# Substitutions in a minibinder against a PadR family regulator

The target is a bacterial PadR family transcriptional regulator.

Target sequence: MAGFERLEAQNLTKNFNEALILAILARGEMHGYQIALEMEERSGGLFRFNHGTLYPILHKLEKEKTIAGVWRPEGPKKKRKLYTLTRRGRRYLDWQASEWRRFMETFLSIIEEGES

Starting minibinder: GEKLKEVSLIEFLRAFAKAAREKPNVKDLREFIEVFNPDTYDEKQKEREKLLRKFGLPLPKIKNKEDRSLAQVAIMMISLAVVKANQ

Predicted complex (target, then binder):
């Protein structure tokens, strides 16, 4: 499980978004627009990713080989990229989940301490 | 408008969590997430202050880009917890 970076202040938002995308793809392969729809649906409408935010993240994850894209026909003249979670992506997701659990435990401890 | 009281990020997050739990509303929570986006933080300053005034919330002291990321992620997590608790 080693080899992935720790969560640090400067990478929190980026890693949070990456973890959400990986968690979505862990449920099954899908196109980029479907990832955005699943994100919104599963967050109760909180997390809305537009095209300009989502696709740079997908390109980065694909470059890092945590997801893979396969072009599939979408009608007679169009192709769309279908994204899947790779074995490396599954390991990264598991690492992220453990890191976020530890981060959340510390964060809540600090928040609750001030309430006393 | 009236000048907002400035508090630490932690004090702000406690106030935000209380307000969110008392009156959960997805549209409002999504707006909070948007106005704390690190990439558009400075651009959204007026919108953020208007939203804070609307909900009687203080202004968080945000010193650097790292604090912006922490603030948004904390708001996202608190908001998700509130929404899930009301499903």
């Amino acid at each position: 499980m080693a080899g992935f970076e720790r969560l640090e202040a400067q990478n929190l938002t980026k890693n949070f978004n990456e973890a959400l995308i990986l968690a979505i793809l862990a449920r099954g392969e899908m196109h980029g627009y479907q990832i955005a729809l699943e994100m919104e649906e599963r967050s109760g409408g909180l997390f809305r990713f537009n095209h300009g935010t989502l696709y740079p993240i997908l390109h980065k994850l694909e470059k890092e080989k945590t997801i893979a894209g396969v072009w599939r026909p979408e009608g007679p003249k169009k192709k769309r990229k279908l994204y899947t979670l790779t074995r490396r992506g599954r390991r990264y997701l598991d690492w992220q989940a453990s890191e976020w659990r530890r981060f959340m435990e510390t964060f809540l401890s600090i928040i609750e301490e001030g309430e006393s | 408008g009236e000048k907002l009281k400035e508090v630490s990020l932690i004090e702000f997050l406690r106030a935000f969590a209380k307000a969110a739990r008392e009156k959960p509303n997805v549209k409002d929570l999504r707006e909070f997430i948007e106005v704390f986006n690190p990439d558009t933080y400075d651009e959204k300053q007026k919108e953020r202050e208007k939203l804070l005034r609307k909900f009687g919330l203080p202004l968080p002291k945000i010193k650097n880009k790292e604090d912006r990321s922490l603030a948004q992620v904390a708001i996202m997590m608190i908001s998700l917890a509130v929404v899930k608790a009301n499903q």

Nothing here is measured: every structure and every effect on binding is a model's prediction.

## Step 1: glutamate 66 to leucine, methionine 76 to tryptophan

In the starting design, our first reference, binder Glu66 rests against target Ala9 and Gln10, and binder Met76 against target Phe16 and Phe47. What do these substitutions do?

Prediction: They are expected to hurt, and are dropped. Leu66 touches only Ala9. Trp76 keeps both phenylalanines, but binder Ile33 and Leu80 lose Phe47, suggesting that the large ring crowds its neighbours.

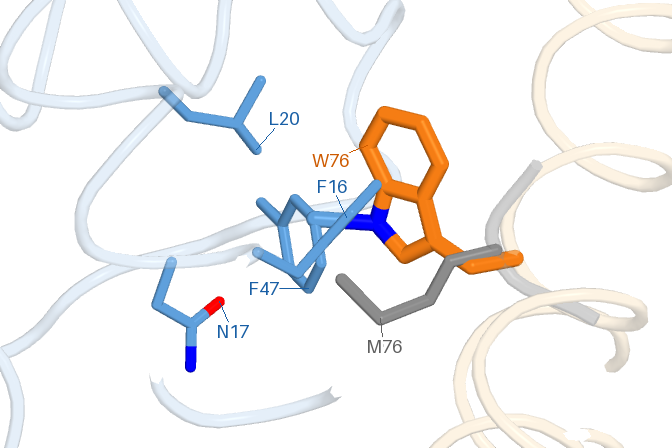
Methionine 76 (old, gray) to tryptophan (new, orange), with target Phe16 and Phe47 (blue). Only one of the repeated predictions is pictured each time, with dashes for its possible hydrogen bonds; the text follows the consensus of the predictions, so the two can differ.

## Step 2: isoleucine 33 to methionine, glutamate 66 to aspartate, valine 73 to aspartate

Binder Ile33 touches target Leu46 and Phe47, binder Glu66 meets target Ala9 and Gln10, and binder Val73 sits among target Leu12, Thr13, Phe16 and Trp100. How does binding respond?

Prediction: Predicted affinity decreases, so the reference stays. Met33 keeps its partners, while Asp66 only grazes Gln10. Asp73 hydrogen-bonds to Thr13 but loses both aromatic residues; a charge probably suits this nonpolar pocket poorly.

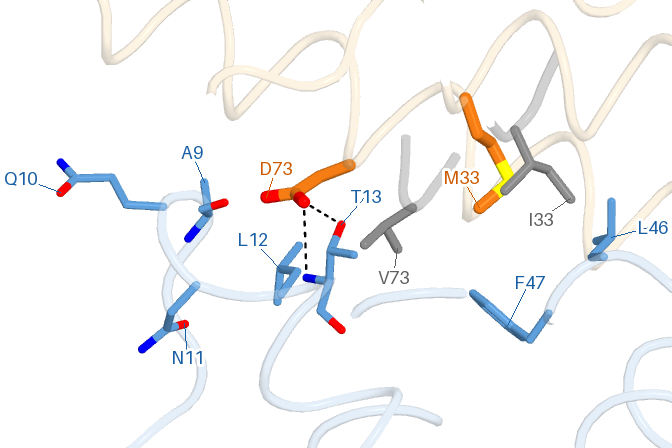
Valine 73 to aspartate and isoleucine 33 to methionine, with target Leu12, Thr13, Leu46 and Phe47.

## Step 3: arginine 30 to tyrosine, valine 73 to methionine

Binder Arg30 hydrogen-bonds to the target's Gly45 backbone and lies against its Leu46 and similarly charged Arg48. Binder Val73 occupies the pocket by target Phe16 and Trp100. What follows when both change?

Prediction: The pair is predicted to weaken binding greatly and is discarded. No reliable arrangement of the complex emerges, so contacts cannot explain the loss.

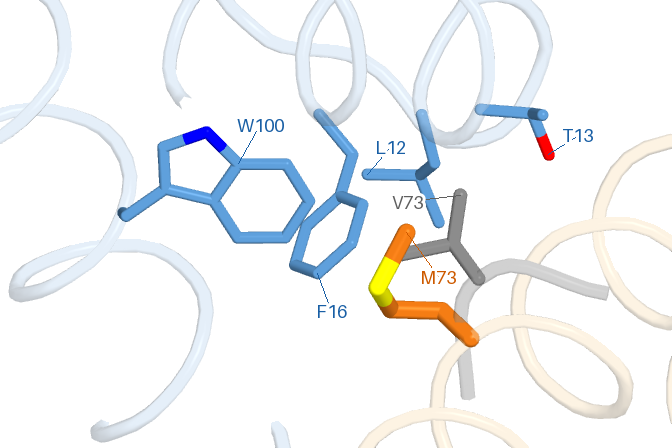
Valine 73 to methionine, with target Leu12, Thr13, Phe16 and Trp100.

## Step 4: isoleucine 10 to valine, glutamate 66 to tyrosine

Binder Ile10 leans on target Ile110, and binder Glu66 on target Ala9 and Gln10. What if one shrinks and the other grows?

Prediction: This is predicted to destabilize the complex, and the reference stands. Tyr66 keeps only Gln10, Val10 scarcely reaches Ile110, and binder Arg14 loses its hydrogen bond to that residue's backbone. The binder's first helix may sit less snugly.

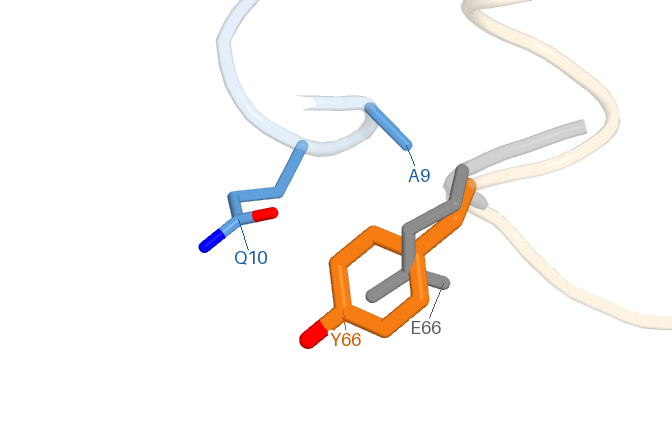
Glutamate 66 to tyrosine, with target Ala9 and Gln10.

## Step 5: alanine 19 to valine, serine 69 to aspartate

Binder Ala19 has no lasting target contact, and binder Ser69 only brushes target Ala9, Leu12 and Thr13. Does changing them matter?

Prediction: Predicted affinity increases, making this the new reference. Asp69 hydrogen-bonds to Thr13, and binder Arg21 gains a salt bridge to target Glu115, though binder Leu70 loses target Phe103. The polar links may explain the gain, but Val19, still off the interface, could contribute indirectly.

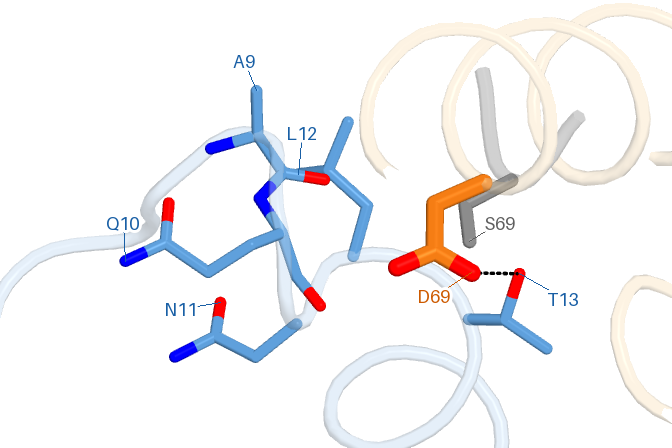
Serine 69 to aspartate, with target Ala9, Leu12 and Thr13.

## Step 6: leucine 70 to phenylalanine, alanine 74 to glycine

Binder Leu70 touches target Leu12; one helical turn along, binder Ala74 touches target Phe107. What comes of redistributing their bulk?

Prediction: The change is predicted to strengthen binding, and both substitutions are kept. Phe70 trades Leu12 for target Phe103 and Phe107, and binder Met77 also reaches Phe107. Gly74 makes little contact and may leave room for the rings to meet.

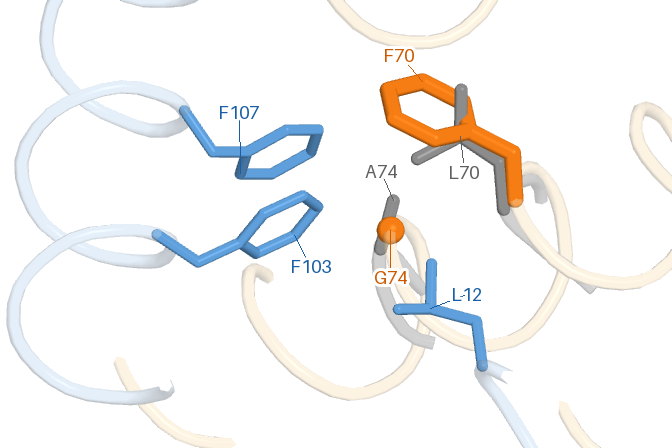
Leucine 70 to phenylalanine and alanine 74 to glycine, with target Leu12, Phe103 and Phe107.

## Step 7: alanine 17 to asparagine, aspartate 39 to glutamate

Binder Ala17 grazes target Ile111 and Glu115, while Asp39, in a binder loop, has no steady partner on the target. How does this pair fare?

Prediction: It is predicted to diminish binding and is set aside. Asn17 settles against Ile111, and Glu39 stays off the interface. These contacts do not account for the decline.

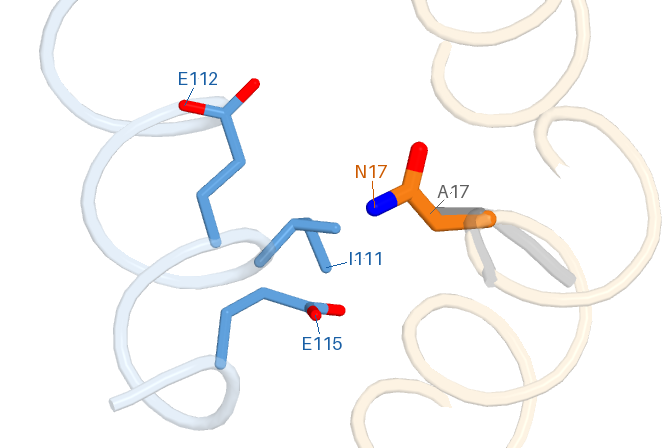
Alanine 17 to asparagine, with target Ile111 and Glu115.

## Step 8: lysine 65 to arginine, aspartate 69 to isoleucine

Binder Lys65 makes no steady target contact. Binder Asp69 now touches target Leu12 and hydrogen-bonds to its backbone. What happens on replacing them?

Prediction: Predicted affinity decreases sharply, and neither is kept. The binder shifts: Arg65 forms a salt bridge with target Asp94, and Ile69 meets target Leu93, Asp94 and Ala97. Binder Arg14 and Arg21 lose their polar links. Asp69 may have helped fix the binder's orientation.

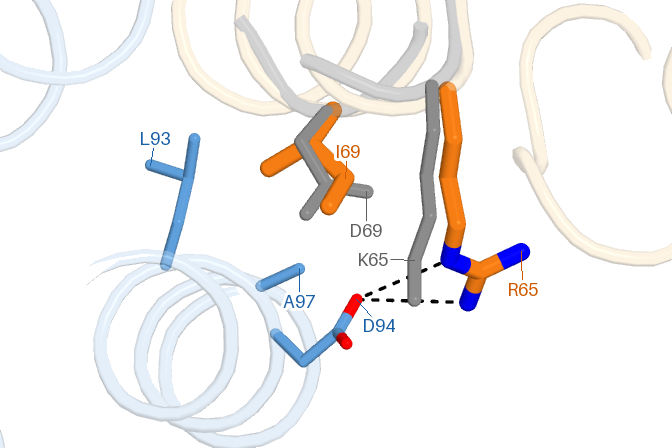
Aspartate 69 to isoleucine and lysine 65 to arginine, with target Leu93, Asp94 and Ala97 and the old binder overlaid on the new pose.

## Step 9: leucine 13 to methionine, arginine 14 to tyrosine

Binder Leu13 touches target Phe107. Binder Arg14 hydrogen-bonds to the target's Ile110 backbone and lies along its Ile111 and Gly114. What is the effect here?

Prediction: The substitutions are expected to hurt badly, so the reference holds. Met13 keeps Phe107, while Tyr14 rests on target Gly114 and Glu115 without the hydrogen bond. Arginine probably better suits the exposed carbonyls at the end of this target helix.

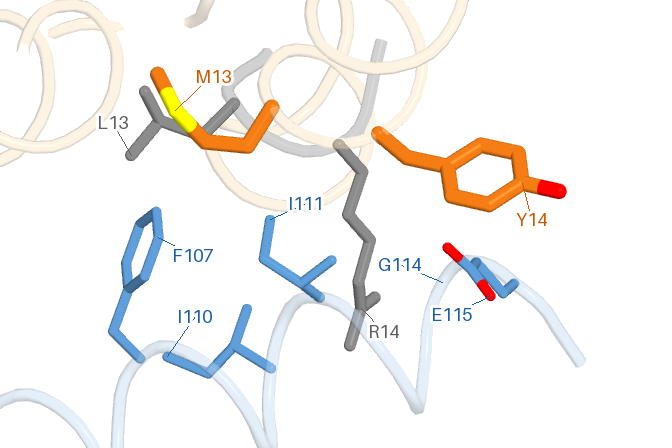
Arginine 14 to tyrosine and leucine 13 to methionine, with target Phe107, Ile110, Gly114 and Glu115.

## Step 10: phenylalanine 70 to methionine, glycine 74 to leucine, methionine 76 to isoleucine

Binder Phe70 meets target Phe103 and Phe107, binder Gly74 skims Phe107, and binder Met76 touches target Phe16 and Phe47. How do other nonpolar shapes compare?

Prediction: They are predicted to destabilize the complex severely and are dropped. Met70 touches target Leu12 and Phe103, Leu74 meets Phe103 and Phe107, and Ile76 keeps its partners. Binder Leu13, Arg14 and Ile33 lose packing, perhaps because bulk at 74 props the surfaces apart.

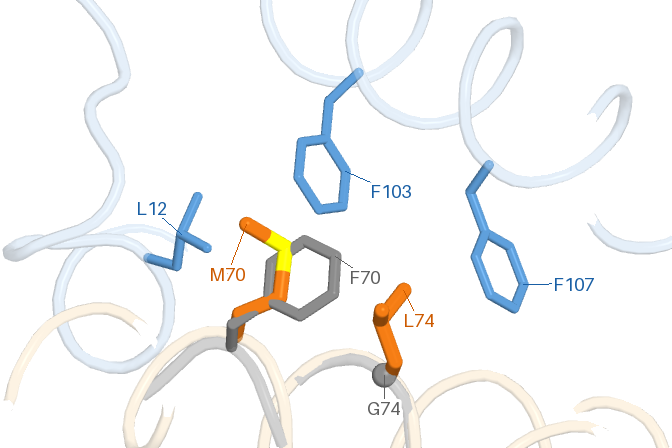
Phenylalanine 70 to methionine and glycine 74 to leucine, with target Leu12, Phe103 and Phe107.

## Step 11: glutamate 66 to leucine, serine 79 to glutamine

Binder Glu66 lies against target Ala9, and binder Ser79 against target Leu46. Where do these substitutions lead?

Prediction: Computed affinity decreases steeply, leaving the reference in place. The binder cannot be positioned with confidence, so the cause is unclear. Leu66 also appears in step 1, but neither step isolates it.

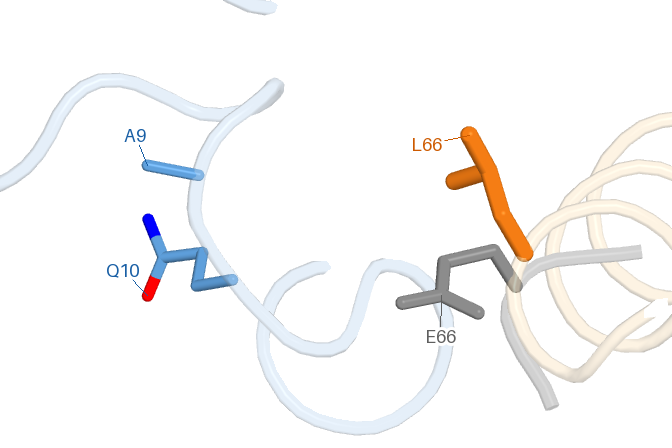
Glutamate 66 to leucine, with target Ala9 and Gln10.

## Step 12: glutamate 66 to alanine, aspartate 69 to glutamate, phenylalanine 70 to leucine

Binder Glu66 touches target Ala9, binder Asp69 bonds to the target's Leu12 backbone, and binder Phe70 meets target Phe103 and Phe107. What does the trio do?

Prediction: It is predicted to weaken binding and is not retained. Ala66 keeps Ala9, and Glu69 hydrogen-bonds to target Leu12 and Thr13. Leu70 touches Leu12 and Phe107 but not Phe103, so lost aromatic packing may outweigh the added bonding.

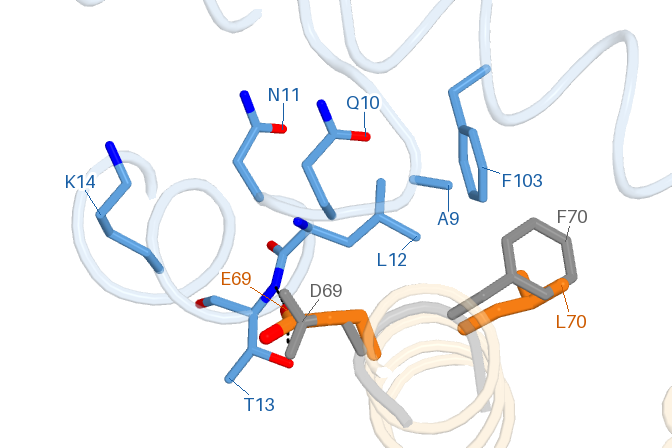
Aspartate 69 to glutamate and phenylalanine 70 to leucine, with target Leu12, Thr13 and Phe103.

## Step 13: glutamate 66 to alanine, lysine 84 to arginine

Binder Glu66 contacts target Ala9, and binder Lys84 hydrogen-bonds to the target's Arg42 backbone. How does the complex respond?

Prediction: Predicted affinity is essentially unchanged, and the reference stays. Ala66 keeps Ala9, Arg84 only brushes Arg42, and binder Lys65 gains a hydrogen bond to the target's Gln10 backbone. Either the old side chains matter little, or gains and losses cancel.

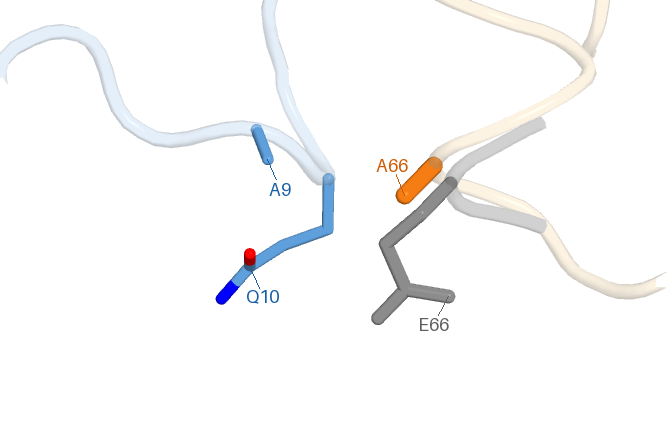
Glutamate 66 to alanine, with target Ala9 and Gln10.

## Step 14: isoleucine 10 to serine, isoleucine 78 to phenylalanine

Binder Ile10 now lightly touches target Ile110 and Ile111, while binder Ile78 rests on target Phe107. What if both isoleucines go?

Prediction: This is predicted to diminish binding greatly, and both isoleucines stay. Ser10 remains in faint contact and Phe78 adds Ile111, but binder Asp69 loses its bond to target Leu12. The contacts hardly explain so large a drop; the binder's own packing may suffer.

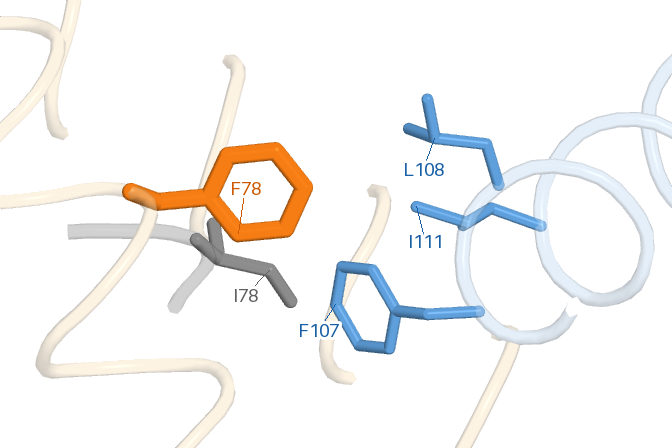
Isoleucine 78 to phenylalanine, with target Phe107 and Ile111.

## Step 15: proline 38 to threonine, glutamine 72 to histidine, alanine 81 to leucine

Binder Pro38 and Gln72 just reach target Thr13, and binder Ala81 has no steady target contact. What results from changing all three?

Prediction: The set is predicted to boost binding and joins the reference. Thr38 and His72 still only graze Thr13, but Leu81 reaches target Leu108, and binder Arg14 gains a salt bridge to target Glu113. Extended nonpolar packing is a plausible cause, though not an isolated one.

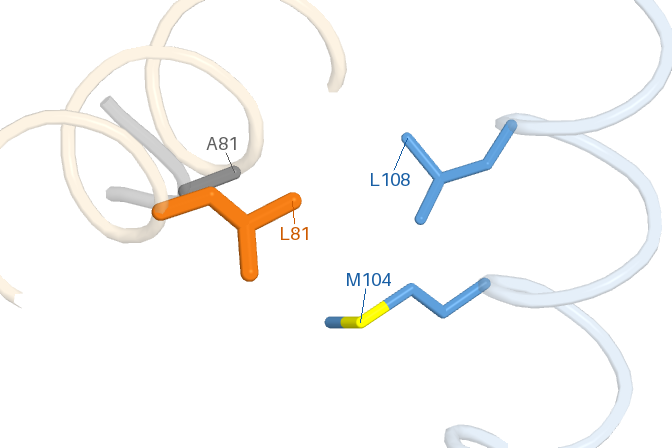
Alanine 81 to leucine, with target Met104 and Leu108.

## Step 16: phenylalanine 12 to tryptophan, alanine 17 to asparagine

Binder Phe12 has no lasting target contact, and binder Ala17 skims target Ile111. How does this combination fare?

Prediction: It is predicted to stabilize the complex and is carried forward. Asn17 lies against Ile111 and hydrogen-bonds to target Glu115, while Trp12 stays off the interface. That bond, absent in step 7, may explain the contrast, but the companion substitution and the reference also differ.

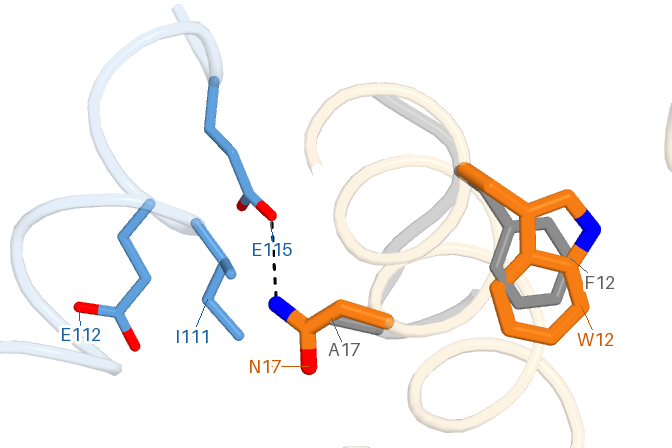
Alanine 17 to asparagine and phenylalanine 12 to tryptophan, with target Ile111 and Glu115.

## Step 17: leucine 29 to isoleucine, aspartate 69 to alanine

Binder Leu29 touches target Leu46, and binder Asp69 hydrogen-bonds to the target's Leu12 backbone. What do these replacements bring?

Prediction: They are expected to hurt greatly and are discarded. Ile29 keeps Leu46, but Ala69 cannot make the hydrogen bond, and binder His72 loses one that it makes to target Thr13 in the reference. As in step 8, losing the carboxylate probably removes an anchor.

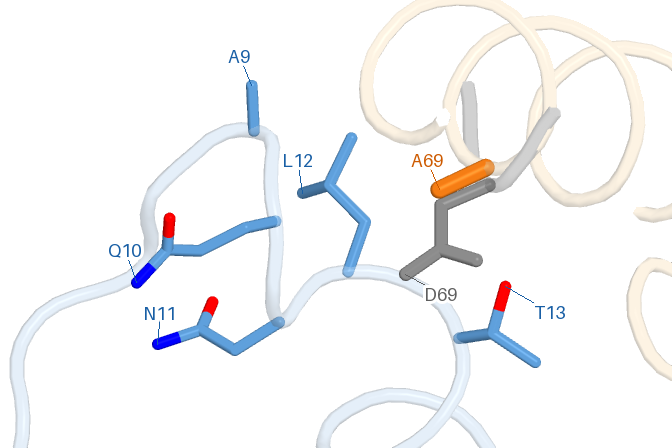
Aspartate 69 to alanine, with target Ala9, Leu12 and Thr13.

## What does this target want from a binder?

The best design comes from step 16 and also carries the substitutions of steps 5, 6 and 15. Its interface is confidently modelled, and its predicted binding is far stronger than that of the starting design.

Final sequence: GEKLKEVSLIEWLRAFNKVAREKPNVKDLREFIEVFNTDTYDEKQKEREKLLRKFGLPLPKIKNKEDRDFAHVGIMMISLLVVKANQ

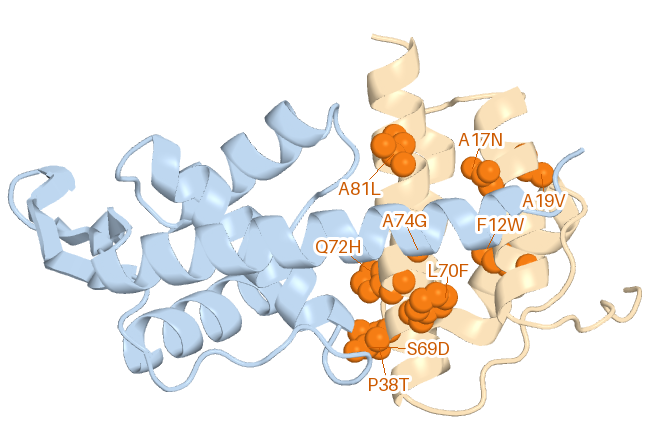
The final complex, with the target pale blue, the binder pale orange and side chains that differ from the start as orange spheres.

The predictions favor a closely fitted nonpolar face on the binder's fourth helix. Binder Phe70, Met77 and Ile78 gather around target Phe107, with tiny Gly74 alongside, and binder Leu81 extends the patch to target Leu108. Binder Val73 and Met76 cover target Phe16, while binder Leu29, Ile33 and Leu80 surround target Leu46.

Around this core, they favor hydrogen bonds: binder Asp69 to the target's Leu12 backbone, binder Arg14 to its Ile110 backbone and, less certainly, binder Asn17 to its Glu115 and binder His72 to its Thr13.

They disfavor designs with a nonpolar residue at binder position 69, tyrosine at 14, a charge at 73, smaller side chains at 10, or added bulk at 73, 74, 76 or 78. Because the substitutions always come in groups, each preference remains an inference.